Nanobody substitutions against a Digenea PH domain

The target was a PH domain-containing protein from Digenea, and the sequence used may be just one domain of it. Its site combined a loop running into a strand with a neighbouring helix.

Target: MQKSIRANEHQLYYLVNKARENGLAKLSGNLWKRSLDTGKWQLRYFILYQNLLFYFDGERAERPSGVIFLESSYCEPNVNLKSGRDDKTGGQQGNYFTISYRKEGVRQYDLRADTEEECFMWVDAINGASMRLPHQCPLTT

Starting nanobody: QVQLVESGGGLVQPGRSLRLSCAASGYSLKYLNVAWYRQAPGKQRELVASINHNGRANYADSVKGRFTISRDNGKNTVYLQMNSLKPEDTAVYYCNVPAFDYWGQGTQVTVSS

In silico complex, binder last:
């Protein structure tokens, strides 16, 4: 994950600009993300583009704070209530979900939407995107 | 099951206006990006306009200043207001939800004297 962000800054910049275009992004919006470093929940602006999930400190931030590569990932609602014990931001049961990988040692991402409906929508969209490879078919259908 | 239904197309003279609607059922558009595409005979389908969940819109250069995309989440509907129509705007217009690759059936717009 971390190595992919540093592979080619020029390509990353191009992809970020394309992700900002509404007609090319699959989905965008605010989600709470648990920081790996601190365990605290932070509000981030997310943009789903192809099989990449960019996140930014805010909608107007020029550079992403990170990118989540969705290839071979799976996304599922977190039905376990324990996820809320560390969340001081008012999360509700049913709003949490995770992005995981089957390979051991790969980071998991803990996320939360503001409503259960939004959570379900993000899970569906992310799982749909994780089944697609880069350079998928053009918009012809 | 999600369905997108376009309406409002028709035959109009150059310079006139039409308003297209894209009504969704089975899924809320509230959190979704929505786009309008068009396809003229023998040409590739092209992006015309898009709108995000906050109402921010983008337009193809060929329609800027003439077309306006908007959303009404209460009616689960997205609109395309097409002003100053030209013969080159003649096409089938499609509504699209990129997140799930949902497409409507299309509505014909014909601009001809």
């Amino acid at each position: 994950m971390q190595k992919s962000i540093r592979a080619n800054e020029h390509q990353l910049y191009y992809l970020v600009n394309k992700a900002r275009e509404n007609g090319l992004a699959k989905l965008s919006g605010n989600l709470w993300k648990r920081s790996l470093d601190t365990g605290k929940w932070q509000l981030r602006y997310f943009i789903l583009y192809q099989n990449l999930l960019f996140y930014f400190d805010g909608e107007r931030a020029e550079r992403p704070s990170g990118v989540i590569f969705l290839e071979s990932s799976y996304c599922e609602p977190n039905v376990n209530l324990k996820s809320g014990r560390d969340d001081k931001t008012g999360g509700q049961q049913g709003n949490y979900f995770t992005i995981s990988y089957r390979k051991e040692g790969v980071r998991q991402y803990d996320l939360r939407a503001d409503t259960e409906e939004e959570c379900f929508m993000w899970v569906d969209a992310i799982n749909g995107a994780s089944m697609r490879l880069p350079h998928q078919c053009p918009l012809t259908t | 099951q999600v369905q997108l239904v376009e309406s409002g197309g028709g035959l109009v003279q150059p310079g006139r206006s039409l308003r297209l609607s894209c009504a969704a059922s089975g899924y809320s558009l509230k959190y979704l990006n929505v786009a309008w595409y068009r396809q003229a005979p023998g040409k590739q389908r092209e992006l015309v306009a898009s709108i995000n969940h906050n109402g921010r819109a983008n337009y193809a250069d060929s329609v800027k200043g003439r077309f306006t995309i908007s959303r009404d989440n209460g009616k689960n509907t997205v609109y395309l207001q097409m002003n100053s129509l030209k013969p080159e705007d003649t096409a089938v217009y499609y509504c699209n939800v990129p997140a799930f690759d949902y497409w409507g059936q299309g509505t014909q717009v014909t601009v001809s004297s």

Residues are numbered sequentially along each chain, without antibody numbering. All structures here were predicted, and every statement about binding was computed from their interfaces rather than measured.

Initially, CDR2 faced the target's N22, S28 and E59, while binder N33 and A99 hydrogen-bonded to the backbone of target A25 and K26. Binder Y27, Y31, L32 and F100 gathered around target M121 on the helix. Each candidate was made from, and compared with, the template, meaning the best design so far.

1. Where S50Y, P98V and A99D were made, predicted affinity fell steeply. In the template, CDR2's S50 lay against target N22, and in CDR3, P98 grazed the loop while A99 paired with the backbone of target K26. The candidate had no reliable pose, and the three effects could not be separated.

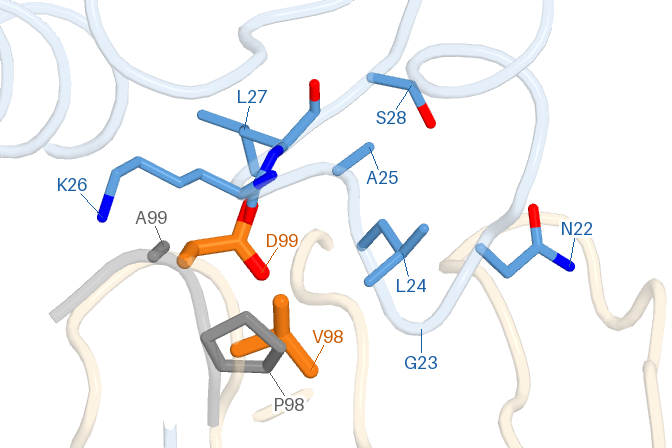
A99D and P98V laid onto the earlier pose near target N22 to S28, with old side chains gray, new ones orange and target residues blue. Throughout, dashed lines are the polar contacts of just the one model drawn; only those that persist from model to model count as bonds in the text.

2. Predicted affinity after N58H and P98Y was greatly reduced. Binder N58, in CDR2, had only brushed target N22, and P98 had brushed G23, A25 and K26. Either new ring may have crowded the loop, but no dependable complex emerged to show it.

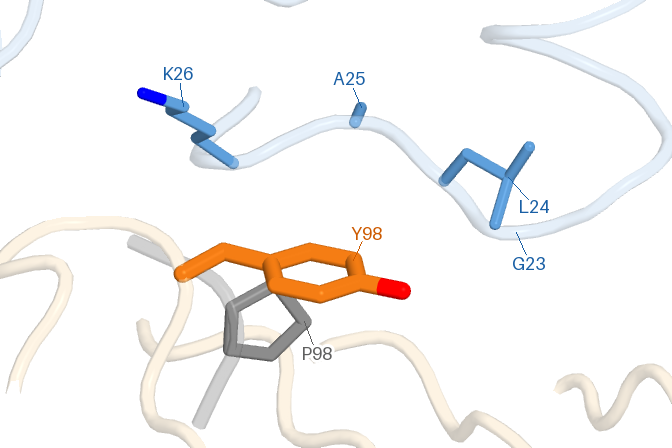
P98Y beside target G23, L24, A25 and K26.

3. What N33K did, basically, was cut predicted binding sharply. This CDR1 asparagine had hydrogen-bonded to the backbone of target A25. Lysine left the pose unresolved, perhaps because a long, charged side chain fitted poorly so close to the main chain and to target K26.

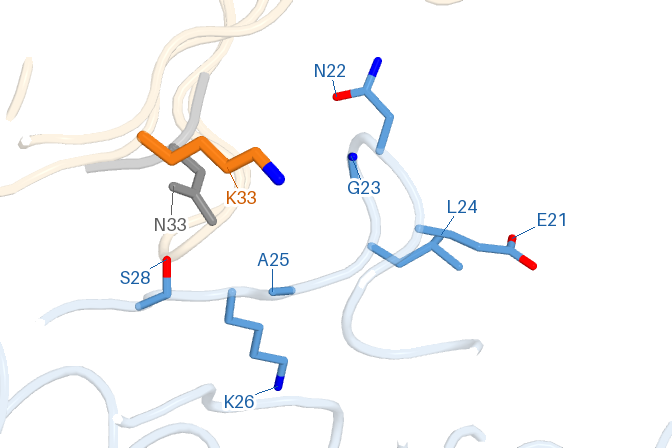
N33K with target E21 to K26 and S28.

4. The modelled grip of the S28Y, S50N, N54E candidate loosened greatly. Binder S28, in CDR1, had skimmed target E117, S50 had rested on N22, and N54, in CDR2, had hydrogen-bonded to E59. No pose was convincing. A glutamate facing E59 could have been repelled, though it was not tested alone.

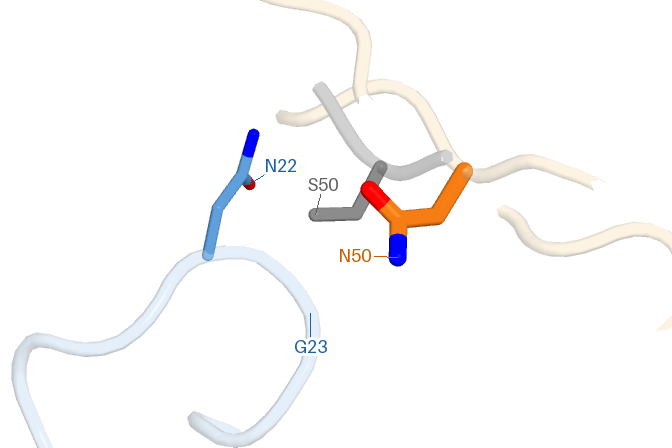
S50N beside target N22 and G23.

5. For S50Y, A57Q and D101H, the computed verdict was strongly detrimental. Binder S50 and, more lightly, its CDR2 neighbour A57 had met target N22, while D101 in CDR3 had no steady partner. The complex could not be placed reliably. Every enlargement of S50 so far had lost, suggesting limited room, but always alongside other changes.

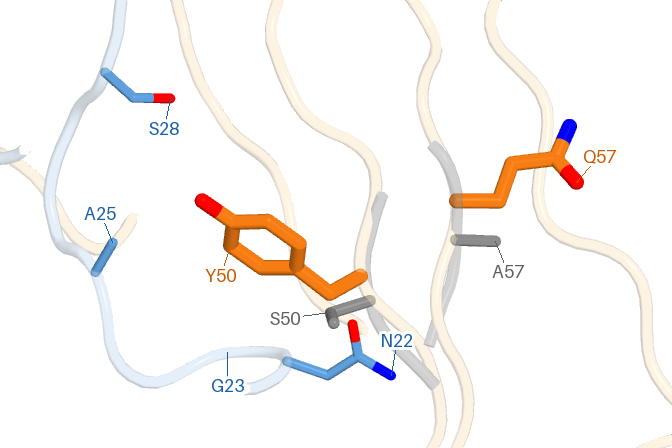
S50Y and A57Q near target N22, G23, A25 and S28.

6. The binder with N52I was predicted to bind more avidly than the template. At this CDR2 position, isoleucine grazed target N22, S28, Y45 and E59 just as asparagine had, so its own contacts did not explain the gain. Elsewhere, binder P98 settled against target K26, hinting at a small shift in seating. This became the template.

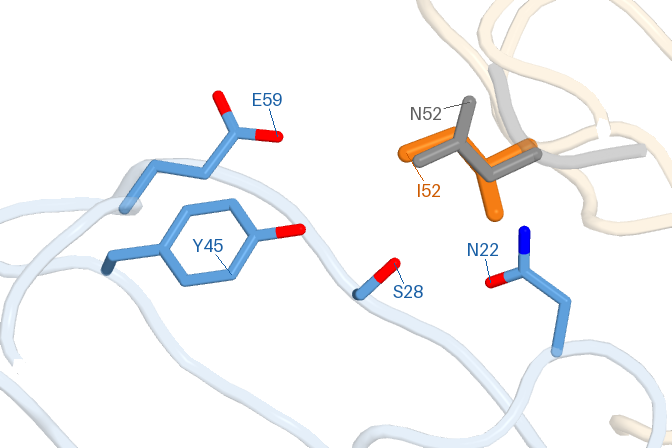
N52I among target N22, S28, Y45 and E59.

7. With L32M, predicted affinity dropped a long way. This CDR1 leucine had pressed against target M121, and methionine gave no trustworthy pose. Both are hydrophobic, so leucine's branched, less flexible shape probably mattered.

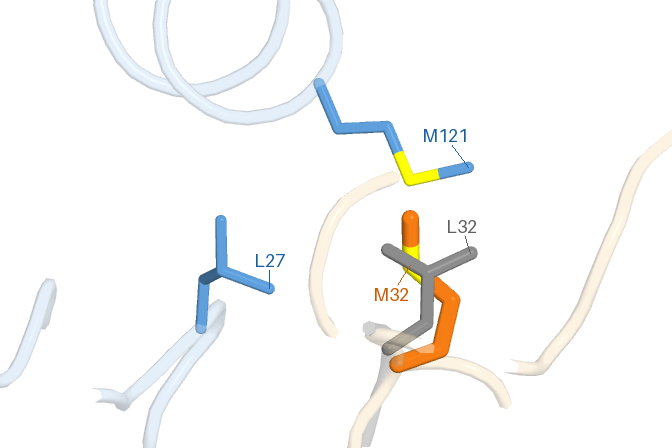
L32M near target L27 and M121.

8. Expected affinity after A99Y and F100Y was much reduced. Binder Y99 gave up alanine's backbone pairing with target K26, instead lying against L27, M121 and A125 and hydrogen-bonding to D124 and the M121 backbone. F100 had covered target D124 and A125, but Y100 held nothing steadily. Binder N33 regained a bond to the A25 backbone, which had faded in the template, yet Y27 and P98 lost their packing and R56 approached the like-charged target R20. The new tyrosine at 99 seemed to have displaced its neighbour, and its contacts evidently did not repay the losses.

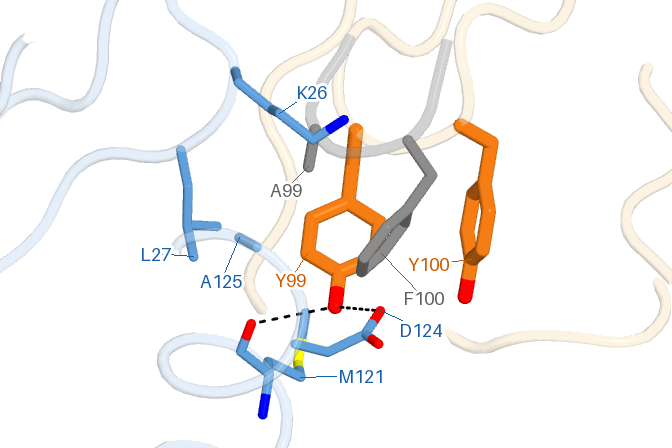
A99Y and F100Y with target K26, L27, M121, D124 and A125.

9. Together, N33S and R56N greatly reduced predicted binding. In this template, binder N33 lightly touched target A25 to S28, and R56, in CDR2, formed a salt bridge with E59. Neutral asparagine could not keep that charge pairing, but without a credible pose neither substitution could be singled out.

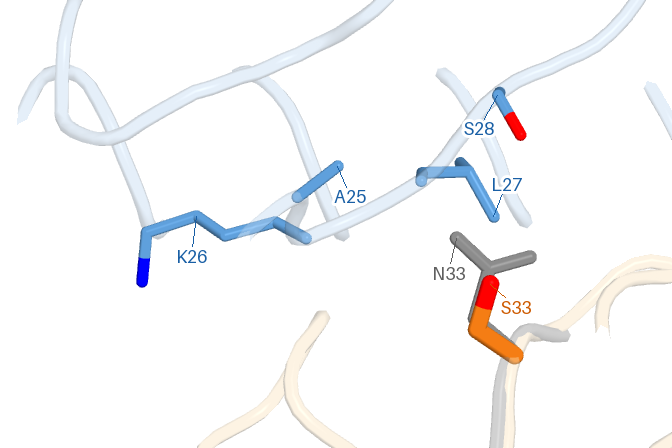
N33S laid onto the earlier pose beside target A25, K26, L27 and S28.

10. The predicted hold of the Y31N, S50Y, D101K candidate weakened severely. Binder Y31, in CDR1, had hydrogen-bonded to target T115 and lain across E117, E118 and M121. S50 had only skirted the loop, and D101 had no regular contact. No firm pose remained; losing the broad ring at 31 was one plausible cause.

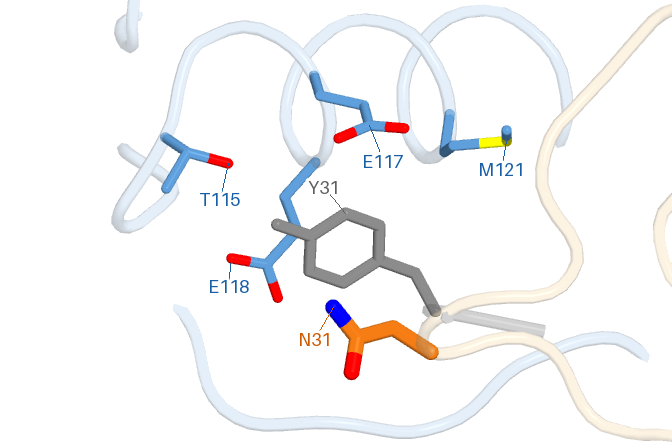
Y31N laid onto the earlier pose near target T115, E117, E118 and M121.

11. Y31T with D101L was computed to be highly detrimental. Threonine kept a hydroxyl, but probably lacked the reach to meet target T115 and the surface to cover the helix. The pose was uncertain, and binder D101, though without a steady partner, might have helped shape CDR3.

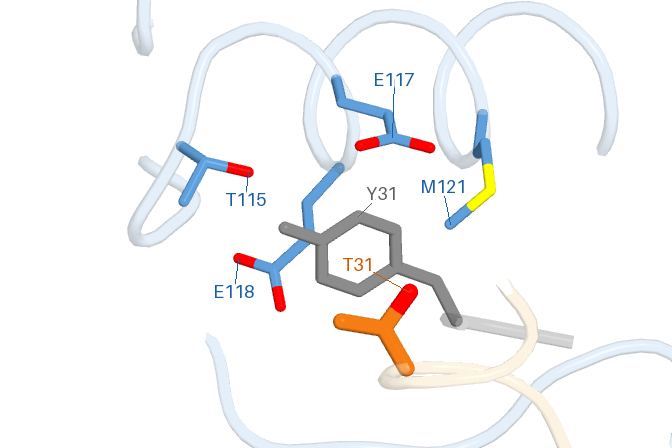
Y31T facing target T115, E117, E118 and M121.

12. The binder with F100Y alone was expected to bind far less avidly than the template. Phenylalanine had rested on target D124 and A125, and one added hydroxyl left no well-defined complex. That spot may have lacked room or a partner for a polar tip, which would also fit candidate 8.

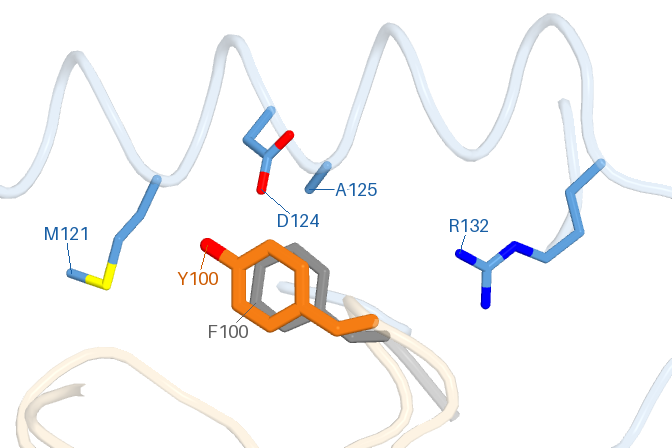
F100Y near target M121, D124, A125 and R132.

13. Where S28T, Y31A and I52V were combined, modelled affinity plunged. Binder S28 and I52 had made only glancing contacts, whereas alanine removed the ring and hydroxyl with which Y31 held the helix and target T115. That made Y31A the likeliest culprit, although no reliable pose supported the inference.

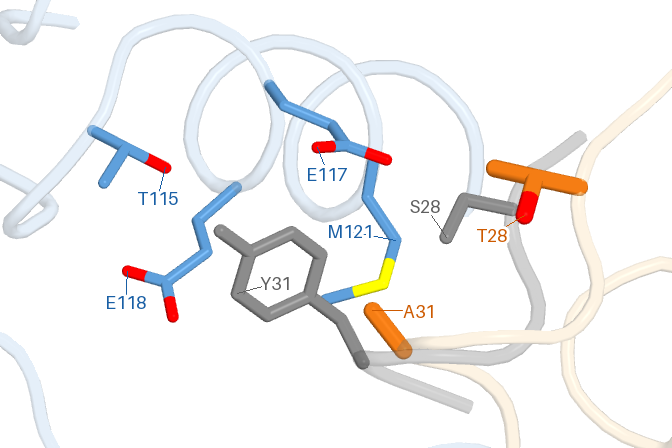
Y31A and S28T beside target T115, E117, E118 and M121.

14. Predicted affinity after S28H, L32M and N33A was far lower. These CDR1 positions had respectively skimmed target E117, leaned on M121 and brushed A25 to S28, and the candidate found no settled pose. L32M had been very costly alone, so little could be learned about the other two.

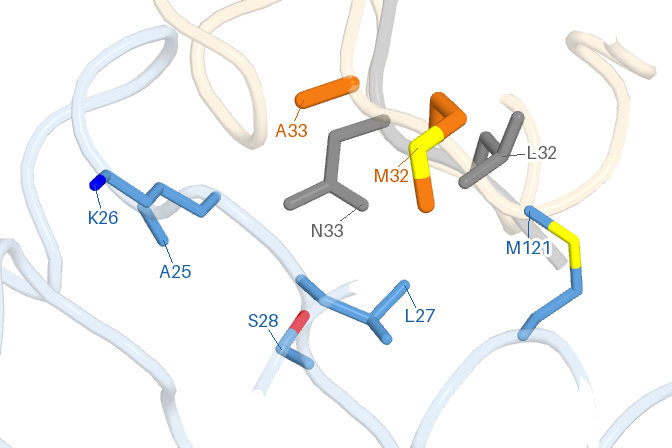
L32M and N33A with target A25 to S28 and M121.

15. What Y27R and P98L did was boost predicted binding. In CDR1, arginine kept tyrosine's packing on target M121 and turned a hydrogen bond with D124 into a salt bridge, its long stem and charged tip suiting both. L98 retained proline's contact with target K26 and reached L24. Binder N33 also bonded to the A25 backbone, while S50 and H53 closed onto target G23 and S28. Valine and tyrosine at 98 had appeared in losing combinations, and leucine's own share here was unknown. Both substitutions entered the template.

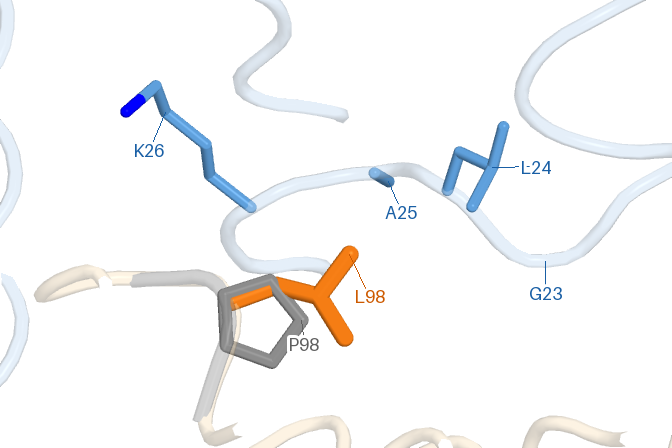
P98L beside target G23, L24, A25 and K26.

16. The computed grip of the Y31Q, F100P candidate loosened drastically. Both aromatic rings on the target helix went at once, Y31 from E117, E118 and M121, and F100 from D124 and A125. Proline may also have distorted CDR3, but the pose was too uncertain to tell.

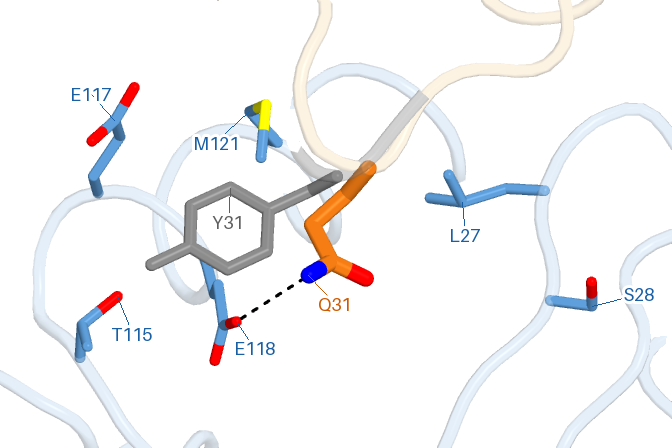
Y31Q among target L27, S28, T115, E117, E118 and M121.

17. For S28A, V34M and N58Y, the predicted verdict was beneficial. Binder N58 had lain against target N22 and bonded to its backbone; tyrosine traded that bond for broader packing across E21, N22 and G23. In CDR1, A28 still only grazed target E117, and position 34 had no steady contact before or after. Binder N33 gained packing on target K26 and L27, and A99 on K26, while L98 left L24. The ring at 58 offered the most visible explanation, but was not isolated. All three were kept.

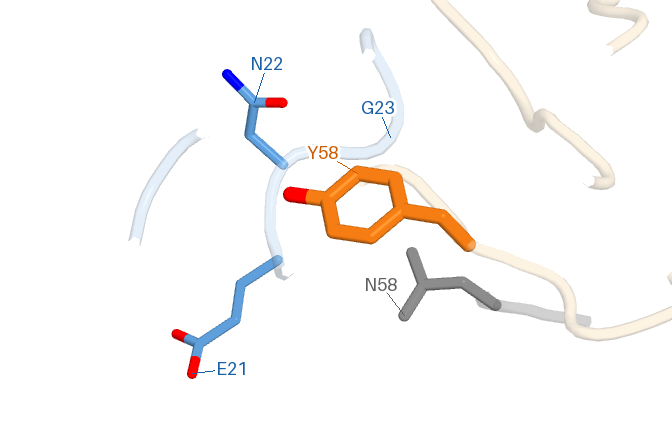
N58Y beside target E21, N22 and G23.

Candidate 17 was the best overall, carrying Y27R, S28A, V34M, N52I, N58Y and P98L. Its interface was confidently modelled, and it was predicted to bind far better than the starting nanobody.

Final nanobody: QVQLVESGGGLVQPGRSLRLSCAASGRALKYLNMAWYRQAPGKQRELVASIIHNGRAYYADSVKGRFTISRDNGKNTVYLQMNSLKPEDTAVYYCNVLAFDYWGQGTQVTVSS

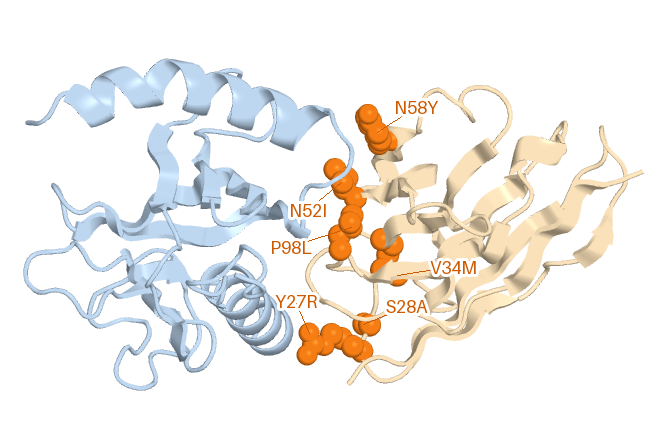
The final complex, with the target pale blue, the binder pale orange and side chains that differ from the start as orange spheres.

On the target helix, the predictions favored a hydrophobic cluster around M121: binder Y31 with its hydroxyl on target T115, a branched L32, and an unhydroxylated F100 over D124 and A125. Beside them, a long, positive side chain at 27 paired with target D124.

Along the target loop and strand, they favored compact residues meeting the backbone, with binder S50 at G23, N33 at A25 and A99 at K26. Binder H53 bonded to target S28 and Y45, and a neutral N54 to E59. Isoleucine was preferred to asparagine at 52, while L47, Y58 and L98 supplied packing on target L24, E21 to G23, and K26 respectively.

The predictions argued most directly against L32M, N33K and F100Y, each very costly alone. Replacing Y31 or enlarging S50 or A99 also lost every time, though only in combinations.